Side-chain recognition between a minibinder and bacterial AdaA

The starting design was a 63-residue minibinder of three helices, rich in arginine and lysine, that could not be placed with confidence anywhere on its target. That target was AdaA, a bacterial protein that serves as both a transcriptional activator and a DNA repair enzyme. All structures and outcomes described here were computed, and none was measured.

Target sequence: MTEQEMWQAVLNNDAGYDGVFFYAVKTTGIYCRPSCKSKPPKKENICFFETSEQARKAGFRPCKRCRSDLIDYQPMKQIAEDVKCKIEKVYREQADLCQKLNEVGITGRRLADIFKDEYGMTPKAYADHLRLAEAKRLLKDTDKKVIDIAYSVGFGSLSAFYSFFKKEEKITPSEYRRESKTKKRTGDFRHE

Starting binder sequence: NPRERGIISRLERAAMRALRRKYGDSPRRKRLVKRIARVKKRLPPKLFIRFLRNFIRQVREQQ

Computed backbone of the complex, before any changes:
């Protein structure tokens, strides 16, 4: 790569060149990855290196904002992935979702923003998706009482579960069960 | 270029071994494998070889 090509990659914050070269800022003594969100200095104040080791040997230290010494520095993605995995483990627990998510050490609003940026929905919306999917499975595949299903997917009352389910599916849990079993029987019978 | 394709294949295998040894079967390993694939599609072979060499070194050097 020419210096002009490397400079354009830096101006564009182009992560596609992360790990291909590094730029160092003579005035601050730091070296950065091309995708670093810090404002780049004037072109005359930077130099380029092929490796992190070359930059360190030349006396530069890694940027703390982009952690140019690390292979992967995606702290927001990692938080979102950890939250998603935690939701998958605990979505059946009633009040514990909020408590379990607070253990990540981030405010609920910031966490929702991070999760929404990565997955396009809030943590609560994701948990509700999992609850709905499991409720539908239990209604279709078992004879469990609707109240027992409601508690098993994390609702504190039958009335809360009915309101939630009807909002999402436009029919009651009992209607869903009936229709689900009727469609299965009708489909099997008609194709024989 | 067959020489470059041979070097790339060797470095890709080394990168996969280093990732599995360091991170096991983790979301971080899966994310880094996807990054290698994305960079491969974007960079010419010579720059992808440089990327892979730097990548392997950084994986091995991280605590």
């Amino acid at each position: 790569m020419t210096e002009q090509e490397m400079w354009q990659a830096v101006l564009n914050n182009d992560a596609g060149y992360d790990g291909v070269f590094f730029y160092a800022v003579k005035t601050t003594g730091i070296y950065c990855r091309p995708s670093c969100k810090s404002k780049p200095p004037k072109k005359e104040n930077i130099c380029f290196f092929e490796t992190s080791e070359q930059a360190r040997k030349a006396g530069f230290r890694p940027c703390k904002r982009c952690r140019s010494d690390l292979i992967d520095y995606q702290p927001m993605k990692q938080i979102a992935e950890d939250v998603k995995c935690k939701i998958e483990k605990v979505y059946r627990e009633q009040a514990d979702l909020c408590q379990k998510l607070n253990e990540v050490g981030i405010t609920g609003r910031r966490l929702a923003d991070i999760f929404k940026d990565e997955y396009g929905m809030t943590p609560k919306a994701y948990a509700d998706h999992l609850r709905l999917a499991e409720a539908k499975r239990l209604l279709k595949d078992t004879d469990k009482k609707v109240i027992d299903i409601a508690y098993s997917v994390g609702f504190g009352s039958l009335s809360a579960f009915y309101s939630f389910f009807k909002k999402e599916e436009k029919i009651t849990p009992s209607e869903y069960r009936r229709e689900s079993k009727t469609k299965k029987r009708t489909g099997d019978f008609r194709h024989e | 270029n067959p020489r470059e394709r041979g070097i790339i294949s060797r470095l890709e295998r080394a990168a996969m071994r280093a990732l599995r040894r360091k991170y096991g079967d983790s979301p971080r390993r899966k994310r880094l494998v996807k990054r290698i694939a994305r960079v491969k599609k974007r960079l010419p072979p010579k720059l992808f070889i440089r990327f892979l060499r730097n990548f392997i070194r950084q994986v091995r050097e991280q605590q």

Each step made substitutions in the reference, meaning the best binder up to that point, and was judged against it.

Step 1. R31Y in helix 2 was combined with N54A and V59I in helix 3. None of the original residues had an assignable partner. The variant ranked lower and was set aside. These less polar side chains left its placement uncertain, so no contact explained the result.

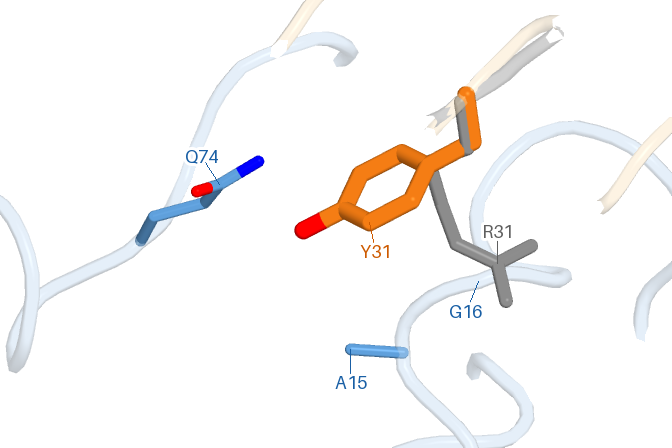
R31Y near target A15, G16 and Q74, with the old binder laid onto the new pose; in close-ups the old side chain is gray, the new one orange and target residues blue. Only one of the repeated predictions is pictured each time, with dashes for its possible hydrogen bonds; only those that persist from model to model count as bonds in the text.

Step 2. R50F and N54Y put aromatic rings one turn apart on helix 3, replacing polar residues whose contacts were undefined. Predicted binding was weaker, and the starting design remained the reference. The added aromatic surface produced no reliable pose.

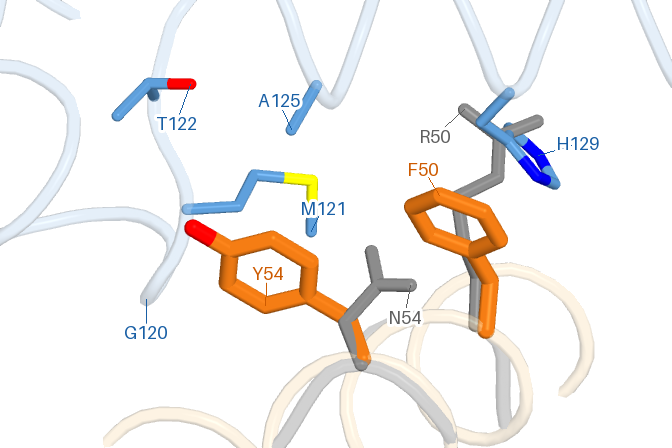
N54Y and R50F near target G120, M121, T122, A125 and H129, with the old binder laid onto the new pose.

Step 3. The same two positions, still without known partners, received an aliphatic and a basic side chain through R50L and N54R. The pair was predicted to be harmful and was dropped. There was again no trustworthy interface from which to infer a cause.

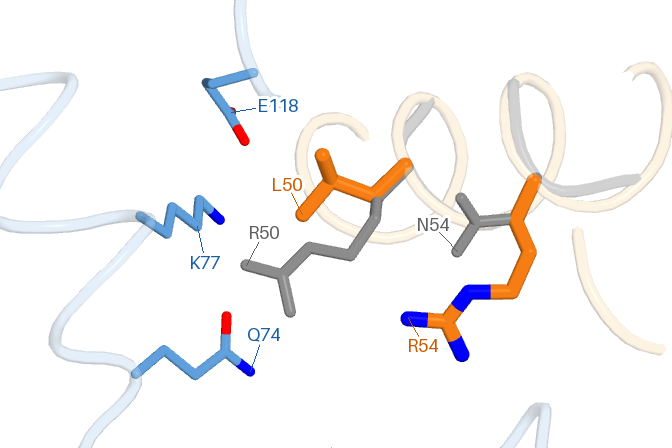
R50L and N54R near target Q74, K77 and E118, with the old binder laid onto the new pose.

Step 4. Y23F, R35I, L47Y and Q62M altered all three helices and the tail, at sites with no established contacts. This design ranked below the reference and was discarded. Its added nonpolar surface did not settle it on any one site.

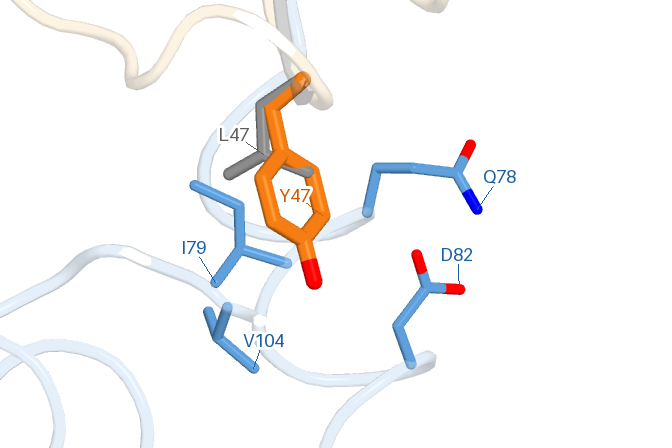
L47Y near target Q78, I79, D82 and V104, with the old binder laid onto the new pose.

Step 5. P27K replaced a proline early in helix 2, and Q62W put an indole near the C-terminus. Neither old residue had a defined partner. The modelled interaction got weaker, so neither substitution was kept. The pose remained too doubtful to show why.

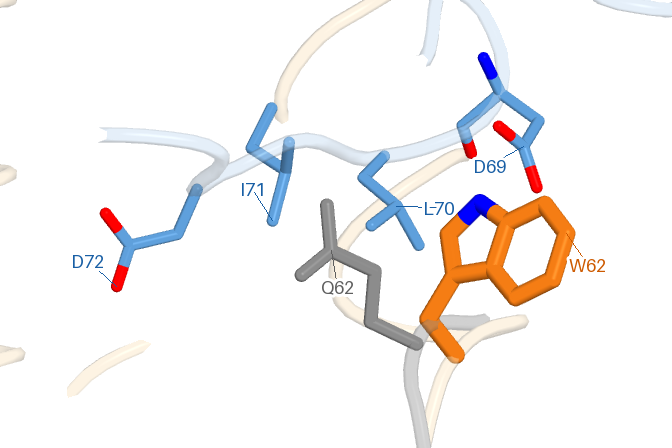
Q62W with target D69, L70, I71 and D72.

Step 6. R35Q removed a charge from helix 2, and V59A shortened a side chain in helix 3, both at positions with undetermined contacts. The variant ranked higher and became the reference. It adopted a confident pose, in which binder A59 lay against target I71 and binder Q35 made no persistent contact. Alanine suits a helix better than valine and may have left more room for I71, but the effects of the two substitutions could not be separated.

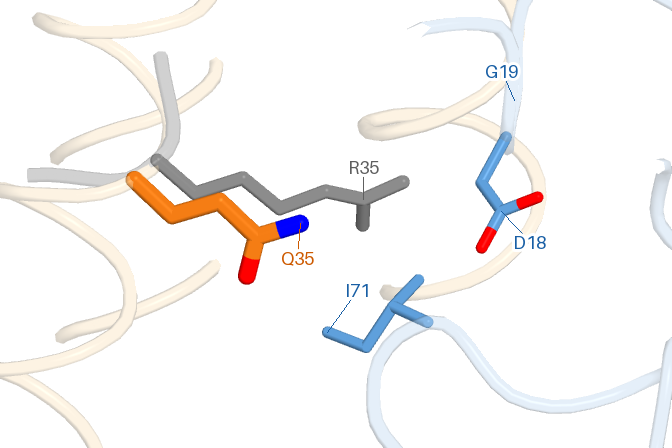
R35Q with target D18, G19 and I71.

Step 7. R28A and R50L replaced two arginines. Binder R28 had formed a salt bridge with target D72, hydrogen-bonded to its backbone, and met target Q78 through both packing and a hydrogen bond. Binder R50 had rested on target V20 and E50, pairing with the charge of the latter. Predicted binding was far weaker, and the reference stood. The variant had no dependable pose, probably because neither alanine nor leucine could complement the target's carboxylates, although the share of each loss was unknown.

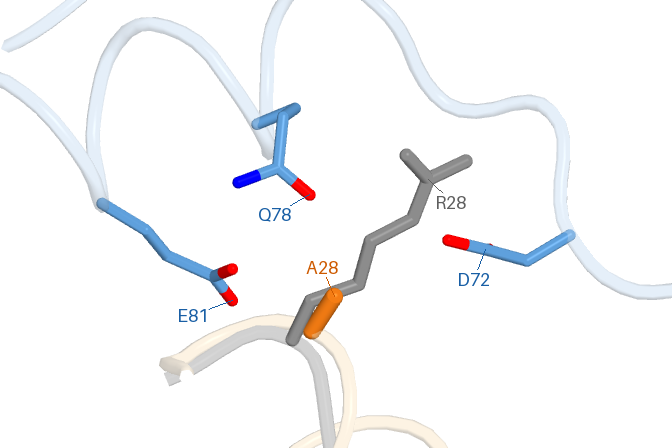
R28A with target D72, Q78 and E81, the variant laid onto the earlier design's pose.

Step 8. R17E reversed a charge on helix 1 that had no lasting target contact. Q58M replaced a helix 3 glutamine that had hydrogen-bonded to the backbone of target S68 and touched I71. The modelled interaction got stronger, and both substitutions were carried forward. Binder E17 stayed out of the interface, while M58 lay against target F22, D69, L70 and I71. A flexible, nonpolar methionine plausibly suited this largely hydrophobic patch well enough to outweigh the lost hydrogen bond, though R17E may also have contributed.

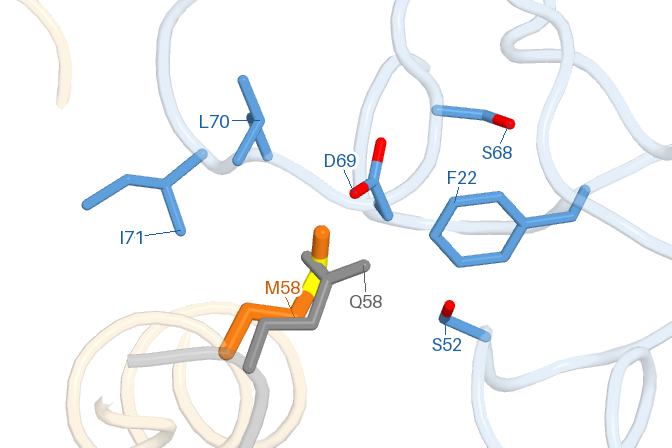
Q58M with target F22, S52, S68, D69, L70 and I71.

Step 9. Y23W, R29Q, R60E and Q62E were made together. Of the old residues, only Y23 in helix 1 had a regular partner, target I71. The set was predicted to be helpful and gave the next reference. Binder W23 kept the I71 contact and E62 gained one with target L70, while target Q78 lost its packing with binder R28 and its hydrogen bond with binder R31. The gain may have come from the new packing or from less crowding of positive charges on the binder.

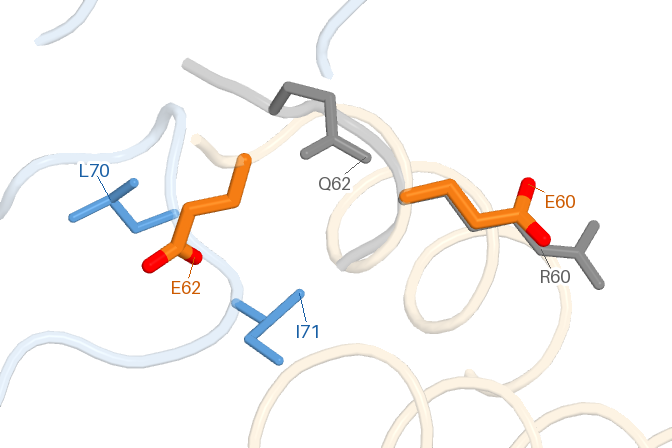
Q62E and R60E with target L70 and I71.

Step 10. P2G, A14E and R20L changed helix 1 residues that had no sustained contact with the target. The variant ranked lower and was not retained. The new residues made no such contact either, but binder R31 ceased to lie against target K77. The contacts offered no direct explanation, and an indirect effect on the helical bundle was one possibility.

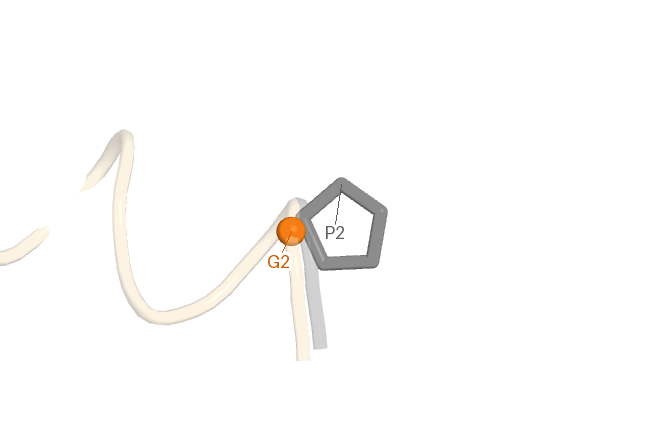
P2G, with no target residue close enough to be drawn.

Step 11. R5M in helix 1 accompanied V39A and K41R in helix 2, again at positions without a consistent target partner. Predicted binding was stronger, and all three entered the reference. None of the new side chains engaged the target steadily, but binder L43, in the loop after helix 2, gained a contact with target V20. A small adjustment of that loop may have been responsible, though it could not be traced to one substitution.

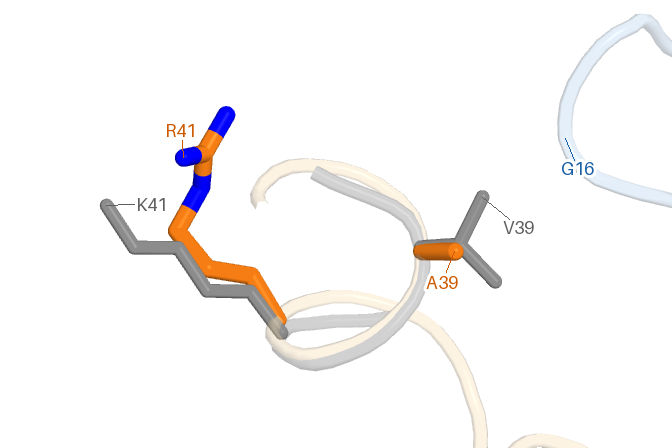
V39A and K41R with target G16.

Step 12. L32G removed a helix 2 side chain that had leaned on target I71 and D72. M58F put a ring in place of the methionine that met target F22, D69, L70 and I71. The design ranked far lower and was rejected. It could no longer be placed reliably. Glycine both removes packing and tends to destabilize helices, and a rigid phenyl ring may have fitted poorly, so either change could have caused the loss.

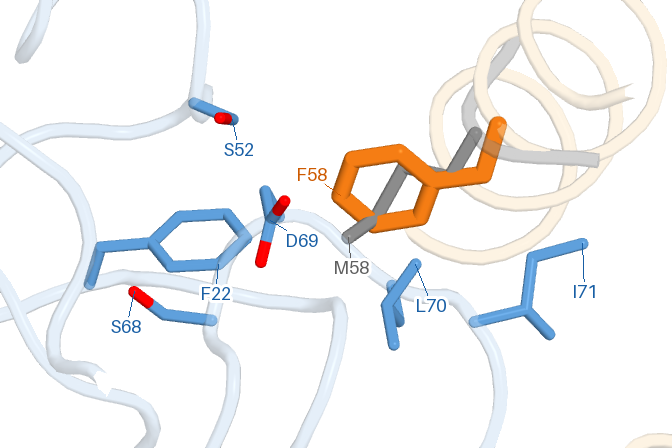
M58F with target F22, S52, S68, D69, L70 and I71.

Step 13. R28M and N54D altered two polar contacts: the salt bridge from binder R28 to target D72, and the hydrogen bonds from binder N54 to the backbone of target G19 and E50. The modelled interaction got much weaker, leaving the reference unchanged. No clear pose survived. Methionine cannot form an ion pair, and aspartate lacks the donor group of asparagine while bringing a negative charge toward target E50. Both were plausible causes.

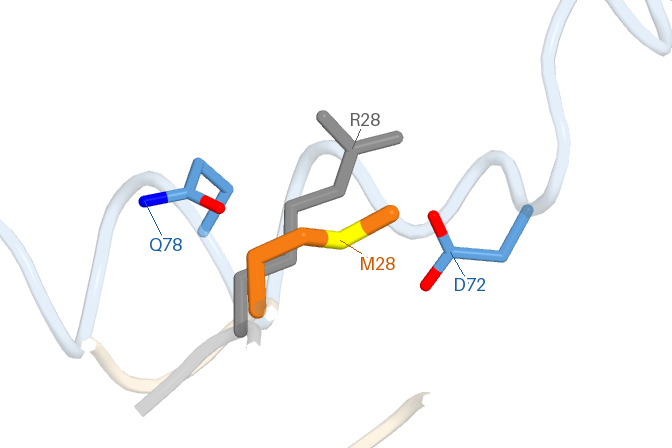
R28M with target D72 and Q78, the variant laid onto the earlier design's pose.

Step 14. R28M was combined with L47A, R57A and M58E. In the reference, binder R28 paired with target D72, L47 covered target M1 and V20, R57 only grazed target T51 and E53, and M58 occupied the patch around target F22. The combination was expected to hurt greatly and was not adopted. The placement became uncertain, perhaps because a salt bridge and nonpolar packing were removed just as a carboxylate was directed at a hydrophobic surface beside target D69.

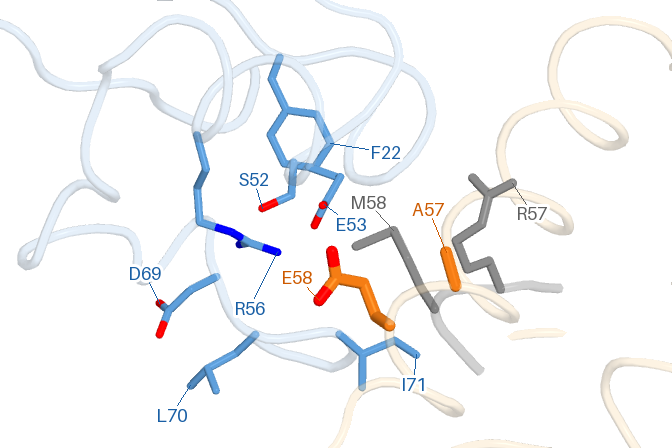
M58E and R57A with target F22, S52, E53, R56, D69, L70 and I71.

Step 15. L47R and M58Y introduced larger, more polar side chains where leucine had met target M1 and V20 and methionine had met target F22 and D69 through I71. Predicted binding was much weaker, and the reference was kept. With no credible pose, new contacts could not be assigned. A charge at the first nonpolar patch or a bulky phenol at the second may have been hard to accommodate.

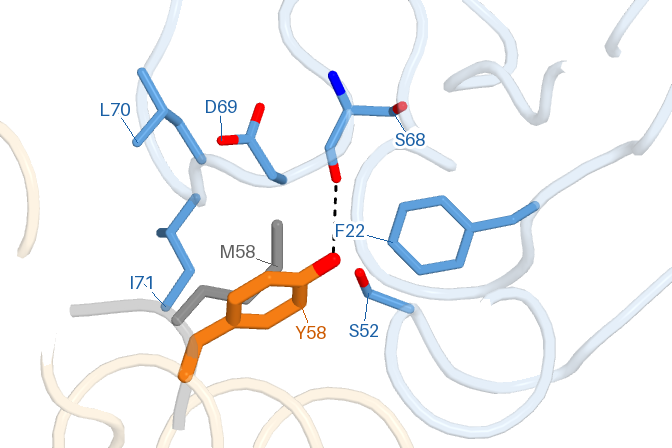
M58Y with target F22, S52, S68, D69, L70 and I71.

Step 16. Q35N shortened a residue that by then brushed target I71 and D72, and M58R placed a charge where methionine had contacted target F22, D69, L70 and I71. The variant ranked far lower and was set aside. Binder N35 skimmed only D72. R58 still touched F22 and I71 and hydrogen-bonded to the backbone of target S68 and L70, but it lay close to target R33. Elsewhere, binder N54 gained packing with target T51, L32 lost its contact with target I71, and R50 lost its hydrogen bond to the backbone of target V20. Repulsion from R33 and poorer packing probably outweighed the new bonds, although Q35N could not be excluded as a cause.

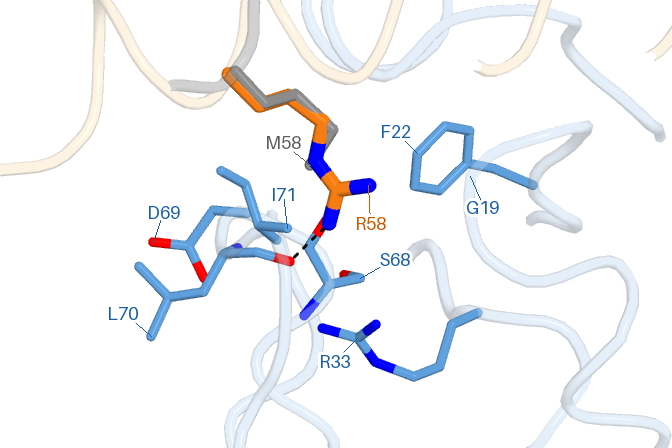
M58R with target G19, F22, R33, S68, D69, L70 and I71.

The best design was the one from step 11, which ranked far higher than the start and had a confidently predicted interface. It carried R5M, R17E, Y23W, R29Q, R35Q, V39A, K41R, Q58M, V59A, R60E and Q62E.

Final binder sequence: NPREMGIISRLERAAMEALRRKWGDSPRQKRLVKQIARAKRRLPPKLFIRFLRNFIRMAEEEQ

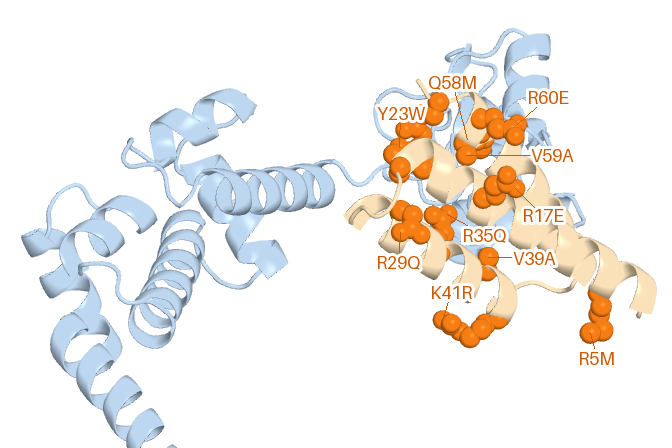
The whole final complex, with the target pale blue, the binder pale orange and the side chains that differ from the start as orange spheres.

The predictions favored a binder that covered two nonpolar patches on AdaA. At the first, binder W23, L32, F55 and M58 gathered around target I71, with M58 also reaching F22 and L70, and binder E62 touching L70. At the second, binder L43, L47 and F51 surrounded target V20. Position 58 appeared best served by a flexible, uncharged side chain. Variants with phenylalanine, tyrosine, glutamate or arginine there all ranked far lower, though each carried other substitutions.

Around these patches, the predictions favored complementary polar groups. Binder arginines met target acids: R28 with D72, R31 with D72 and E81, R42 with D14, and R50 with E50. Binder E61 paired with target R56, and the neutral amide of binder N54 bonded to the target backbone. Every retained step removed an arginine that had no defined target contact, but step 10 showed that lowering the positive charge was not sufficient. The changes to avoid, judged from the combinations tried, were stripping the charge from binder R28 or R50, making position 54 acidic, giving up the nonpolar side chains at 32 and 47, and placing a ring or a charge at 58.